The target is excinuclease ABC subunit C from Bacteroidota, a protein of nucleotide excision repair, and the sequence used here may be a single domain of it. The binder is a nanobody.

Target sequence: MFVAYIIRSQVDKSYYIGHSSDIHKRLEYHNLGLSKYTSKKIPWELVYIEIFQNKKEANHRELFLKKQRNRSFYTRLISTDSNQIHLIEREEF

Starting design: EVQLVESGGGVVQPGRSLRLSCAASGFRLFFFYMHWVRQAPGKGLEWIGNILAAGFIEYNPSLKSLVTISRDDSTNTLYLQMNSLRAEDTAIYYCARRGIGGIYTPGDISGLASWGKGTLVTVSS

In silico complex, binder last:
Amino acid sequence: MFVAYIIRSQVDKSYYIGHSSDIHKRLEYHNLGLSKYTSKKIPWELVYIEIFQNKKEANHRELFLKKQRNRSFYTRLISTDSNQIHLIEREEF
Amino acid sequence: EVQLVESGGGVVQPGRSLRLSCAASGFRLFFFYMHWVRQAPGKGLEWIGNILAAGFIEYNPSLKSLVTISRDDSTNTLYLQMNSLRAEDTAIYYCARRGIGGIYTPGDISGLASWGKGTLVTVSS
């Protein structure tokens, strides 16, 4: 199981987009300052998830989301039905 | 079906310590800002502090010397440790989670969408 995700910085409200096979470990990695691109704006909050069966689809979605480069687009997307963040459960992730 | 259940309240003497718990179900605490808020008799809601993943914690400046927020991700439980309790700390204590999609501002409780029923703490000599 793979996800495309968006995290939002609590420092400046900027967004970062990625994909992962383990969103729990990936969010922890960002918030421990282990990523070059996100370490300057810790802490980060997970605000968006889409679930995919394979890495290729998640990566493709990530690239599409990155190409938008538009805060209003991300802000609206987070509030849409495409956001599967409500599916996060300890047992399932 | 986000659920939050506070416990650990009761009657304590001034100067003593108390630890409150908030058991969360229907979501993983790890992914969300979690907040403690209290309401003293006859007063409005007062934000105590919050916690996010990797131990990022903010406190109300007026309370930070008296409280410690922590959590245990393995049991999905949030904690509030309170020390040197005073009569003015008598209140109902709530844990809460912000709604998805909302803008977070430190100390702003208007975006908190999921609340527990609260646990009463009475500090009495």

The site includes a target helix bearing H24, L27, E28 and N31, strand residues R8, E45 and L46 with their neighbouring loops, and a stretch near the C-terminus around I88. Numbering runs sequentially along each chain and follows no antibody scheme. All structures and outcomes here are computed rather than measured, with each effect resting on how a structure prediction model rates the interface.

## Design 1: Y33F and Y104A

Binder Y33 in CDR1 rests against target Q10 and E45, while Y104 in CDR3 lies against target Q10 and makes a backbone hydrogen bond to target K13. What happens with Y33F and Y104A?

Predicted affinity rises, and this becomes the running best. F33 keeps the old contacts, reaches target P43 and adds a backbone hydrogen bond to target E45, while A104 only grazes Q10. Losing the hydroxyl may let the ring settle closer, though either change could be responsible.

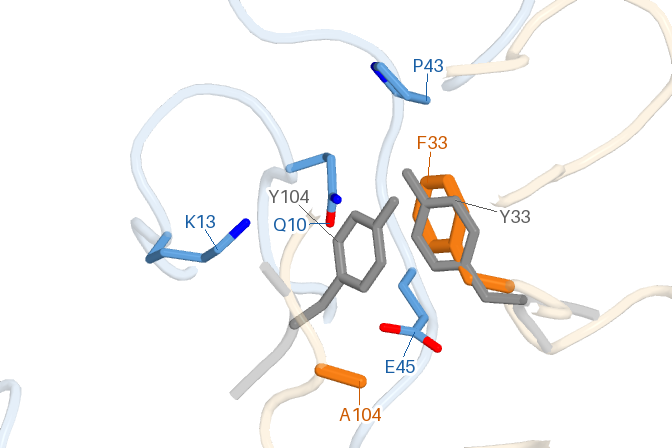
Y33F and Y104A near target Q10, K13, P43 and E45, with old side chains gray, new ones orange and target residues blue. Throughout, dashed lines are the polar contacts of just the one model drawn; the discussion ignores those that don't recur across predictions.

## Design 2: I57T, I103G and G111N

Binder I103 leans on target R8 and K13, whereas I57 and G111 have no lasting contact. How do I57T, I103G and G111N fare?

The design ranks far worse, and no reliable complex is predicted. Lost packing at position 103 or altered loop shapes could contribute, but there are no contacts to settle the matter.

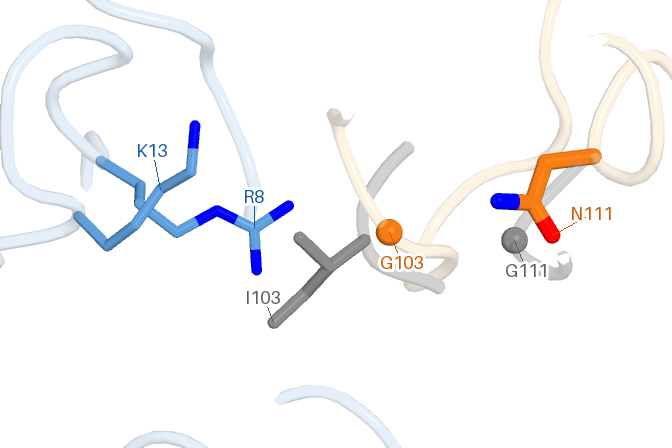
I103G and G111N, with target R8 and K13.

## Design 3: G102K and G111N

Binder G102 hydrogen-bonds through its backbone to target R8, and G111 sits outside the interface. What follows when G102K and G111N give both a side chain?

Predicted affinity falls. K102 keeps the backbone bond, but binder F33 loses its packing with target P43, as does binder R98 with target E45. Replacing flexible glycines may nudge the loops out of place.

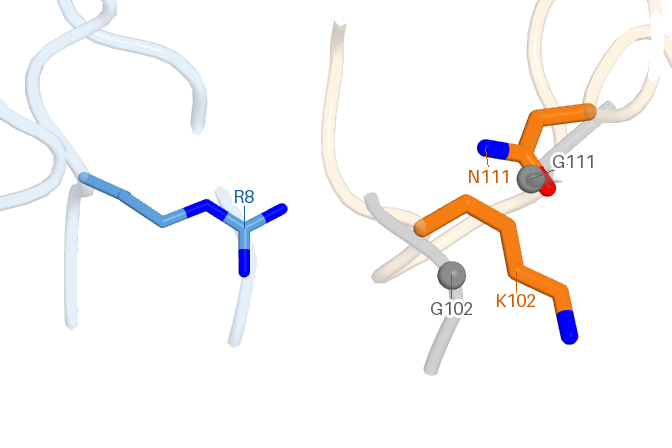
G102K and G111N, with target R8.

## Design 4: F56Y, R98L and T105Q

Binder F56 covers target N31, I42 and P43. Binder R98, though close to the positive target R8, forms a salt bridge with target E45 and bonds to the backbone of L46, and binder T105 touches target K13. What do F56Y, R98L and T105Q do?

Together they rank worse. Y56 lets go of target N31, and L98 and Q105 hardly reach the target. Leucine cannot replace arginine's polar bonds, which plausibly explains part of the cost.

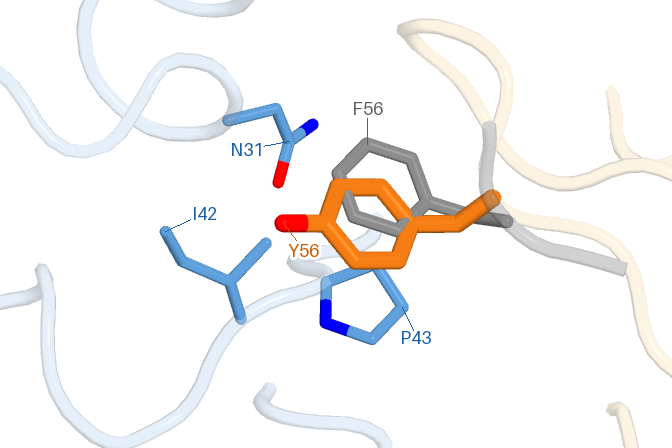
F56Y beside target N31, I42 and P43.

## Design 5: F33L, F56V and I100A

Binder F33 meets target Q10, P43 and E45, F56 meets target N31, I42 and P43, and I100 meets target I85. How does the interface respond to the smaller side chains of F33L, F56V and I100A?

Predicted affinity falls sharply, and the binder can no longer be placed with confidence. Trimming all these side chains probably removes too much nonpolar surface.

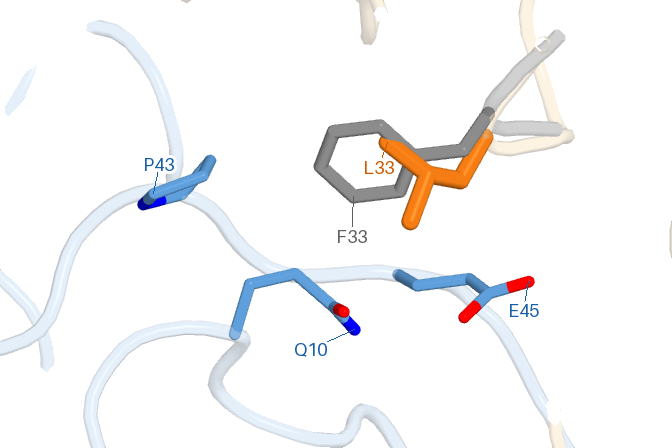
F33L beside target Q10, P43 and E45.

## Design 6: G102K, I103G and I109L

In CDR3, the G102 backbone bonds to target R8, I103 lies against target R8 and K13, and I109 has no stable partner. Where do G102K, I103G and I109L lead?

The design ranks better and becomes the running best. K102 and G103 only skim the target, but the binder shifts. Its G26 and R28 now engage target E91 and its F31 reaches target F93, while its R98 leaves the like charge of target R8 and its F56 leaves target N31. Since G102K and I103G each appear in an earlier losing design, the gain seems to depend on the combination and the new pose.

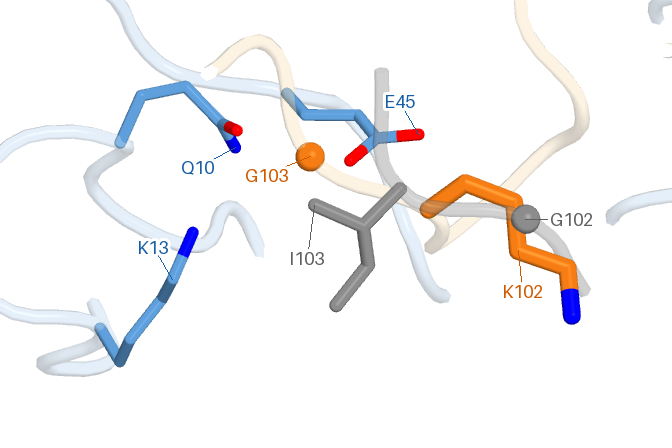
I103G and G102K near target Q10, K13 and E45, with the old binder laid onto the new pose.

## Design 7: A54R and I57T

Binder A54 in CDR2 nestles against target E28, N31 and L32, while I57 makes no steady contact. What comes of A54R with I57T?

The pair ranks far worse, with no dependable pose. Arginine may be hard to accommodate in this setting, or threonine may unsettle CDR2, and the two possibilities cannot be separated.

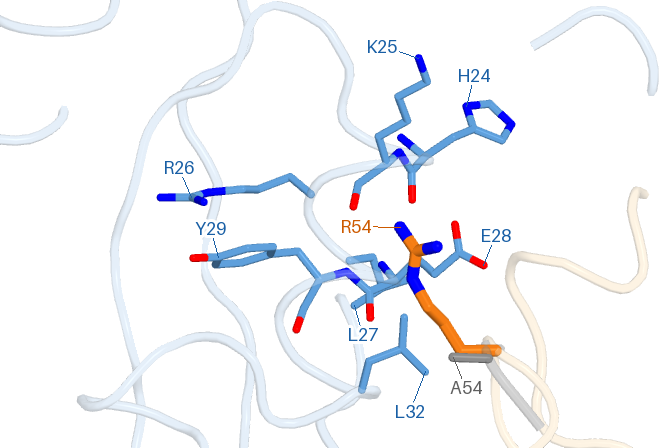
A54R laid onto the earlier pose, near target H24, L27, E28 and L32.

## Design 8: F32W and F56Q

Binder F32 sits on target I88 and E89, and F56 on target I42 and P43. What if F32W enlarges one ring and F56Q swaps the other for an amide?

A large fall in predicted affinity follows, and the docking becomes uncertain. Glutamine is probably a poor match for the nonpolar isoleucine and proline, and tryptophan may crowd its site.

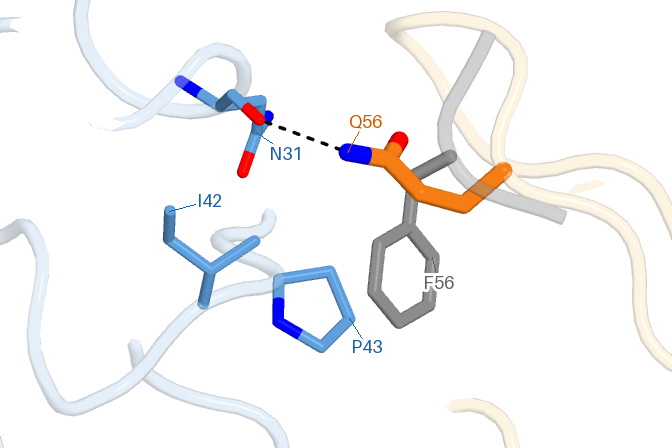
F56Q beside target N31, I42 and P43.

## Design 9: F30R and G103T

Binder F30 lies across target H24 and E28, and G103 brushes target R8, Q10, K13 and E45. Do F30R and G103T help or hurt?

This design ranks far worse. R30 hydrogen-bonds to target H24 but forms no salt bridge with E28, and T103 adds little. Binder G26, F31 and F32 lose contacts with target E91, F93 and I88, respectively, suggesting that CDR1 as a whole sits less well.

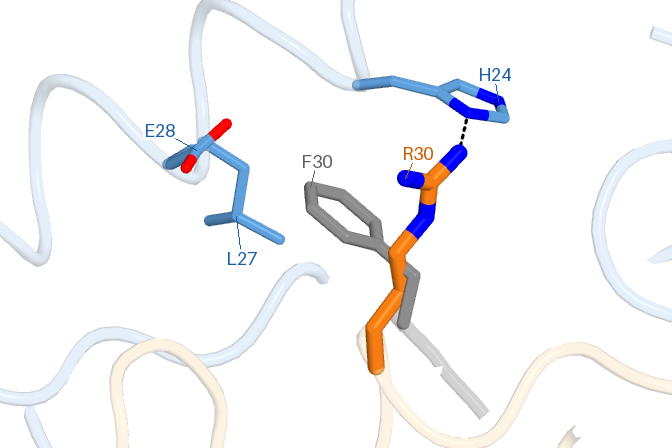
F30R beside target H24, L27 and E28.

## Design 10: E58N, T105K and G111N

In the running best, binder E58, T105 and G111 all lack steady target contacts. Do E58N, T105K and G111N make a difference?

Predicted affinity falls steeply, and no trustworthy complex emerges. Direct contacts do not explain this, although added positive charge or a change in loop conformation might.

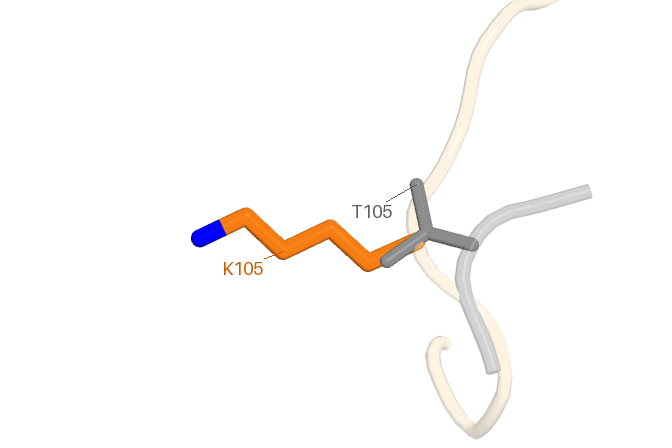
T105K laid onto the earlier pose, with no target residue close enough to draw.

## Design 11: F27N and A54S

Binder F27 rests on target E89, and A54 on target E28, N31 and L32. What is the effect of making both polar with F27N and A54S?

The result ranks far worse and has no well-defined pose. Asparagine offers much less packing surface than a ring, and a serine hydroxyl may be costly to bury, so either could contribute.

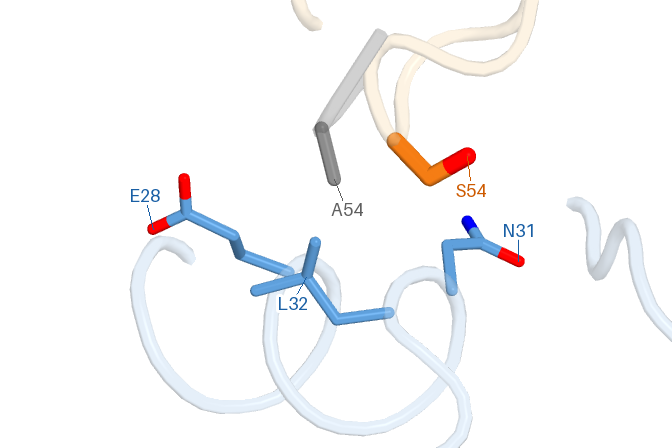
A54S laid onto the earlier pose, beside target E28, N31 and L32.

## Design 12: F27T, F33L and A104T

Binder F27 contacts target E89, while F33 and the backbone of A104 both engage target Q10. How do F27T, F33L and A104T compare?

Predicted affinity falls a long way. T27 and T104 make only glancing contact, L33 has no steady partner, and binder G26 and R28 release target E91. The smaller replacements apparently cannot span the gaps that the rings fill.

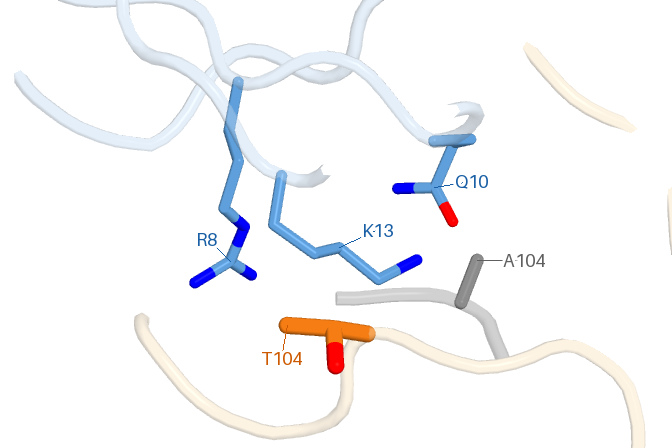
A104T near target R8, Q10 and K13, with the old binder laid onto the new pose.

## Design 13: K102G, G103I and A104Y

Binder K102 and G103 lightly touch the target around R8 and E45, and the A104 backbone bonds to target Q10. What happens when K102G, G103I and A104Y restore the starting residues?

The reversal ranks far worse. Y104 lies against target Q10 without the backbone bond, G102 and I103 contribute little, and binder A54 loses target E28 and L32. This part of CDR3 seems to influence how the other loops are seated.

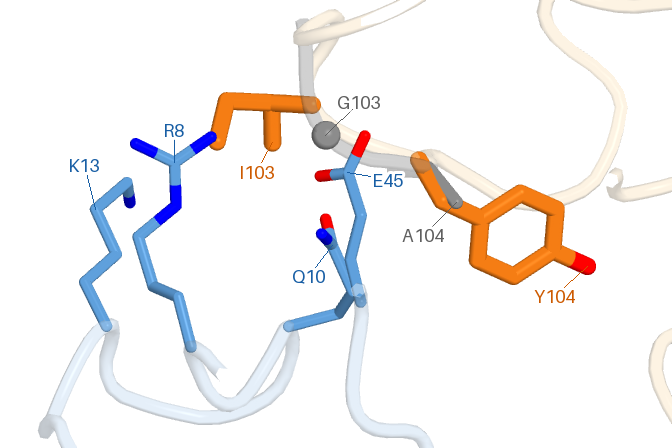
G103I and A104Y near target R8, Q10, K13 and E45.

## Design 14: F30R and A54R

Binder F30 touches target H24 and E28, and A54 touches target E28, N31 and L32. What if F30R and A54R put two arginines near that glutamate?

Predicted affinity falls heavily, leaving no credible pose. Both designs containing F30R fare badly, which hints that the ring matters, and the neighbouring arginines may also repel each other.

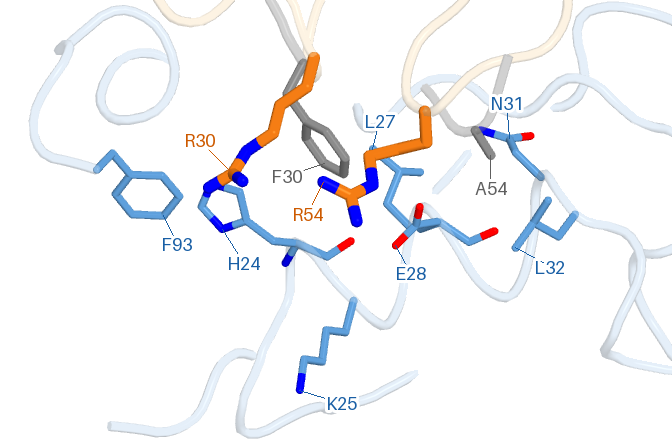
A54R and F30R laid onto the earlier pose, near target H24, L27, E28, N31 and L32.

## Design 15: A54R, R98T and G111N

Binder A54 still lies against target E28, N31 and L32, while neither R98 nor G111 holds a steady contact in the running best. What do A54R, R98T and G111N bring?

Predicted affinity rises greatly, and all three changes enter the running best. R54 forms a salt bridge with target E28, binder A53 meets target N31, and T98 and N111 stay off the target. The bridge is an appealing explanation, yet designs 7 and 14 also carry A54R. Its value probably depends on context, such as keeping F30 and I57 or shedding the charge at position 98.

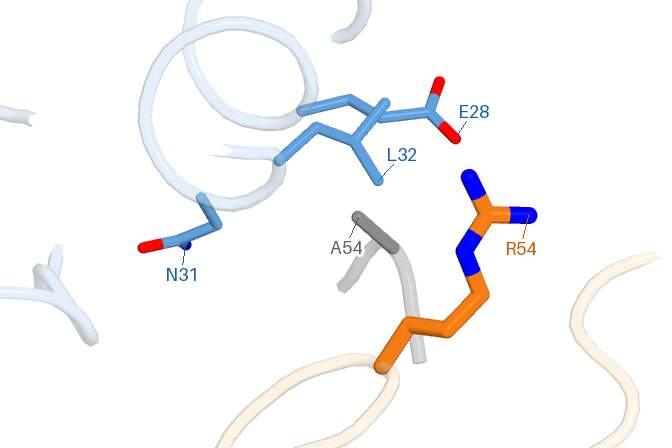
A54R beside target E28, N31 and L32.

## Design 16: F31Y, A53N and K102D

Binder F31 nests among target H24, L27, L46, I88 and F93, A53 touches target N31, and K102 grazes target R8 and E45. How do F31Y, A53N and K102D turn out?

They rank far worse. Y31 keeps the same neighbours, N53 scarcely reaches target N31, D102 remains peripheral, and binder F56 loses target I42. Burying a hydroxyl in a mostly nonpolar pocket may be costly, as may the charge reversal.

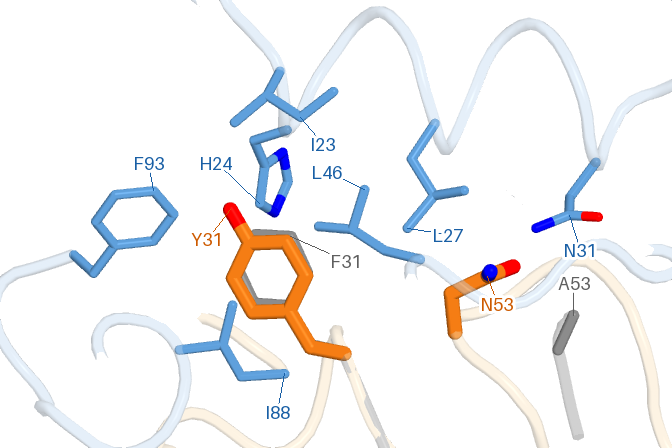
F31Y and A53N among target H24, L27, N31, L46, I88 and F93.

## Design 17: F27Y, F32K and F56V

Binder F27 rests on target E89, F32 on target I88 and E89, and F56 on target I42 and P43. What results from F27Y, F32K and F56V?

There is a large fall in predicted affinity. Y27 keeps its contact, and K32 gains a salt bridge to target E89, but binder R97 loses its own bridge to that residue. K32 also gives up target I88, and V56 gives up target I42. The design seems to trade one charge pair for another while sacrificing packing.

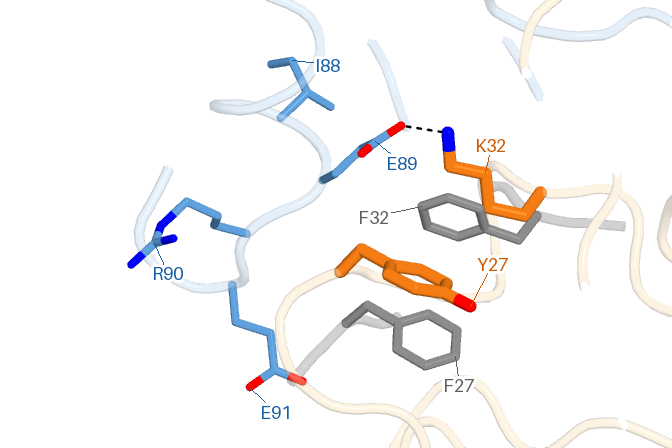
F27Y and F32K near target I88, E89, R90 and E91.

## Design 18: F33Y, F56Y and G103E

Binder F33 lies against target Q10 and E45, F56 covers target I42 and P43, and the G103 backbone bonds to target E45. Where do F33Y, F56Y and G103E leave the design?

It ranks far worse. Both tyrosines keep their packing and Y33 adds a hydrogen bond to target Q10, but E103 loses the backbone bond, and binder G101 loses its bonds to target R8 and E45. A glutamate near target E45 may push the loop away, though the hydroxyls could share the blame.

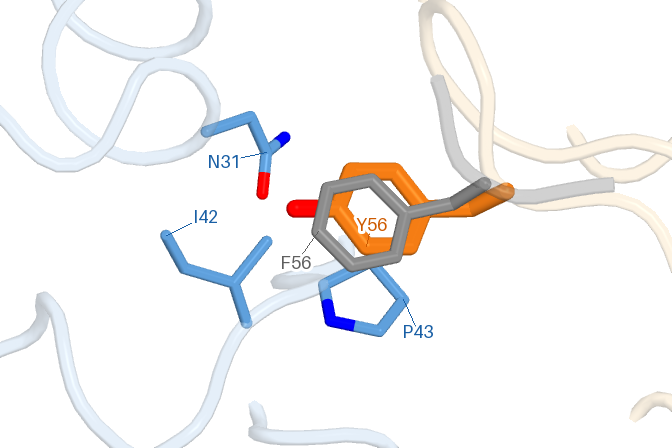
F56Y beside target N31, I42 and P43.

## What the predictions favor

The overall best is design 15, which ranks far better than the start and has a confidently predicted interface. It carries Y33F, A54R, R98T, G102K, I103G, Y104A, I109L and G111N.

Final design: EVQLVESGGGVVQPGRSLRLSCAASGFRLFFFFMHWVRQAPGKGLEWIGNILARGFIEYNPSLKSLVTISRDDSTNTLYLQMNSLRAEDTAIYYCARTGIGKGATPGDLSNLASWGKGTLVTVSS

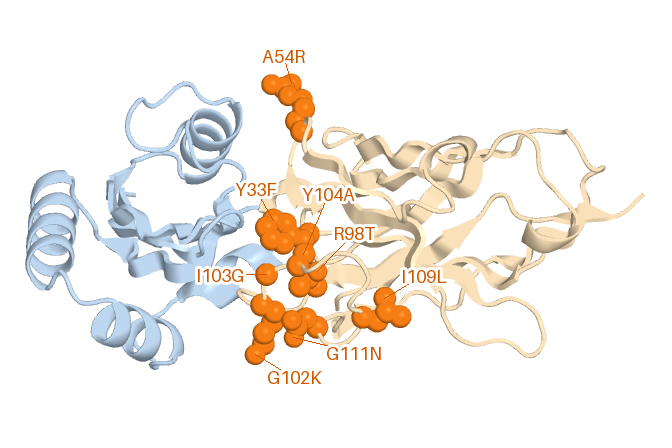
The final complex, with the target pale blue, the binder pale orange and side chains that differ from the start as orange spheres.

The predictions favor a binder face rich in phenylalanine. F31 fills the pocket around target L27, L46 and I88, F30 covers the helix at target H24 and E28, and F27 and F32 gather around target E89. F33 lies on target Q10 and E45, and F56 on target I42 and P43. Every design that replaces one of these rings ranks lower, even with tyrosine, although each carries other changes too.

Around these rings, the modelled interface pairs binder R54 with target E28 and binder R97 with target E89, and sets the nonpolar binder I100 against target I85. Small residues at binder positions 101, 103 and 104 appear to let the CDR3 backbone bond to target R8, Q10 and E45.

The predictions argue against giving up aromatic packing for a new polar bond, and against adding bulk or negative charge at binder position 103. Changes to charge or loop flexibility are best judged in combination, since the same substitution can appear in both a much weaker and a much stronger predicted binder.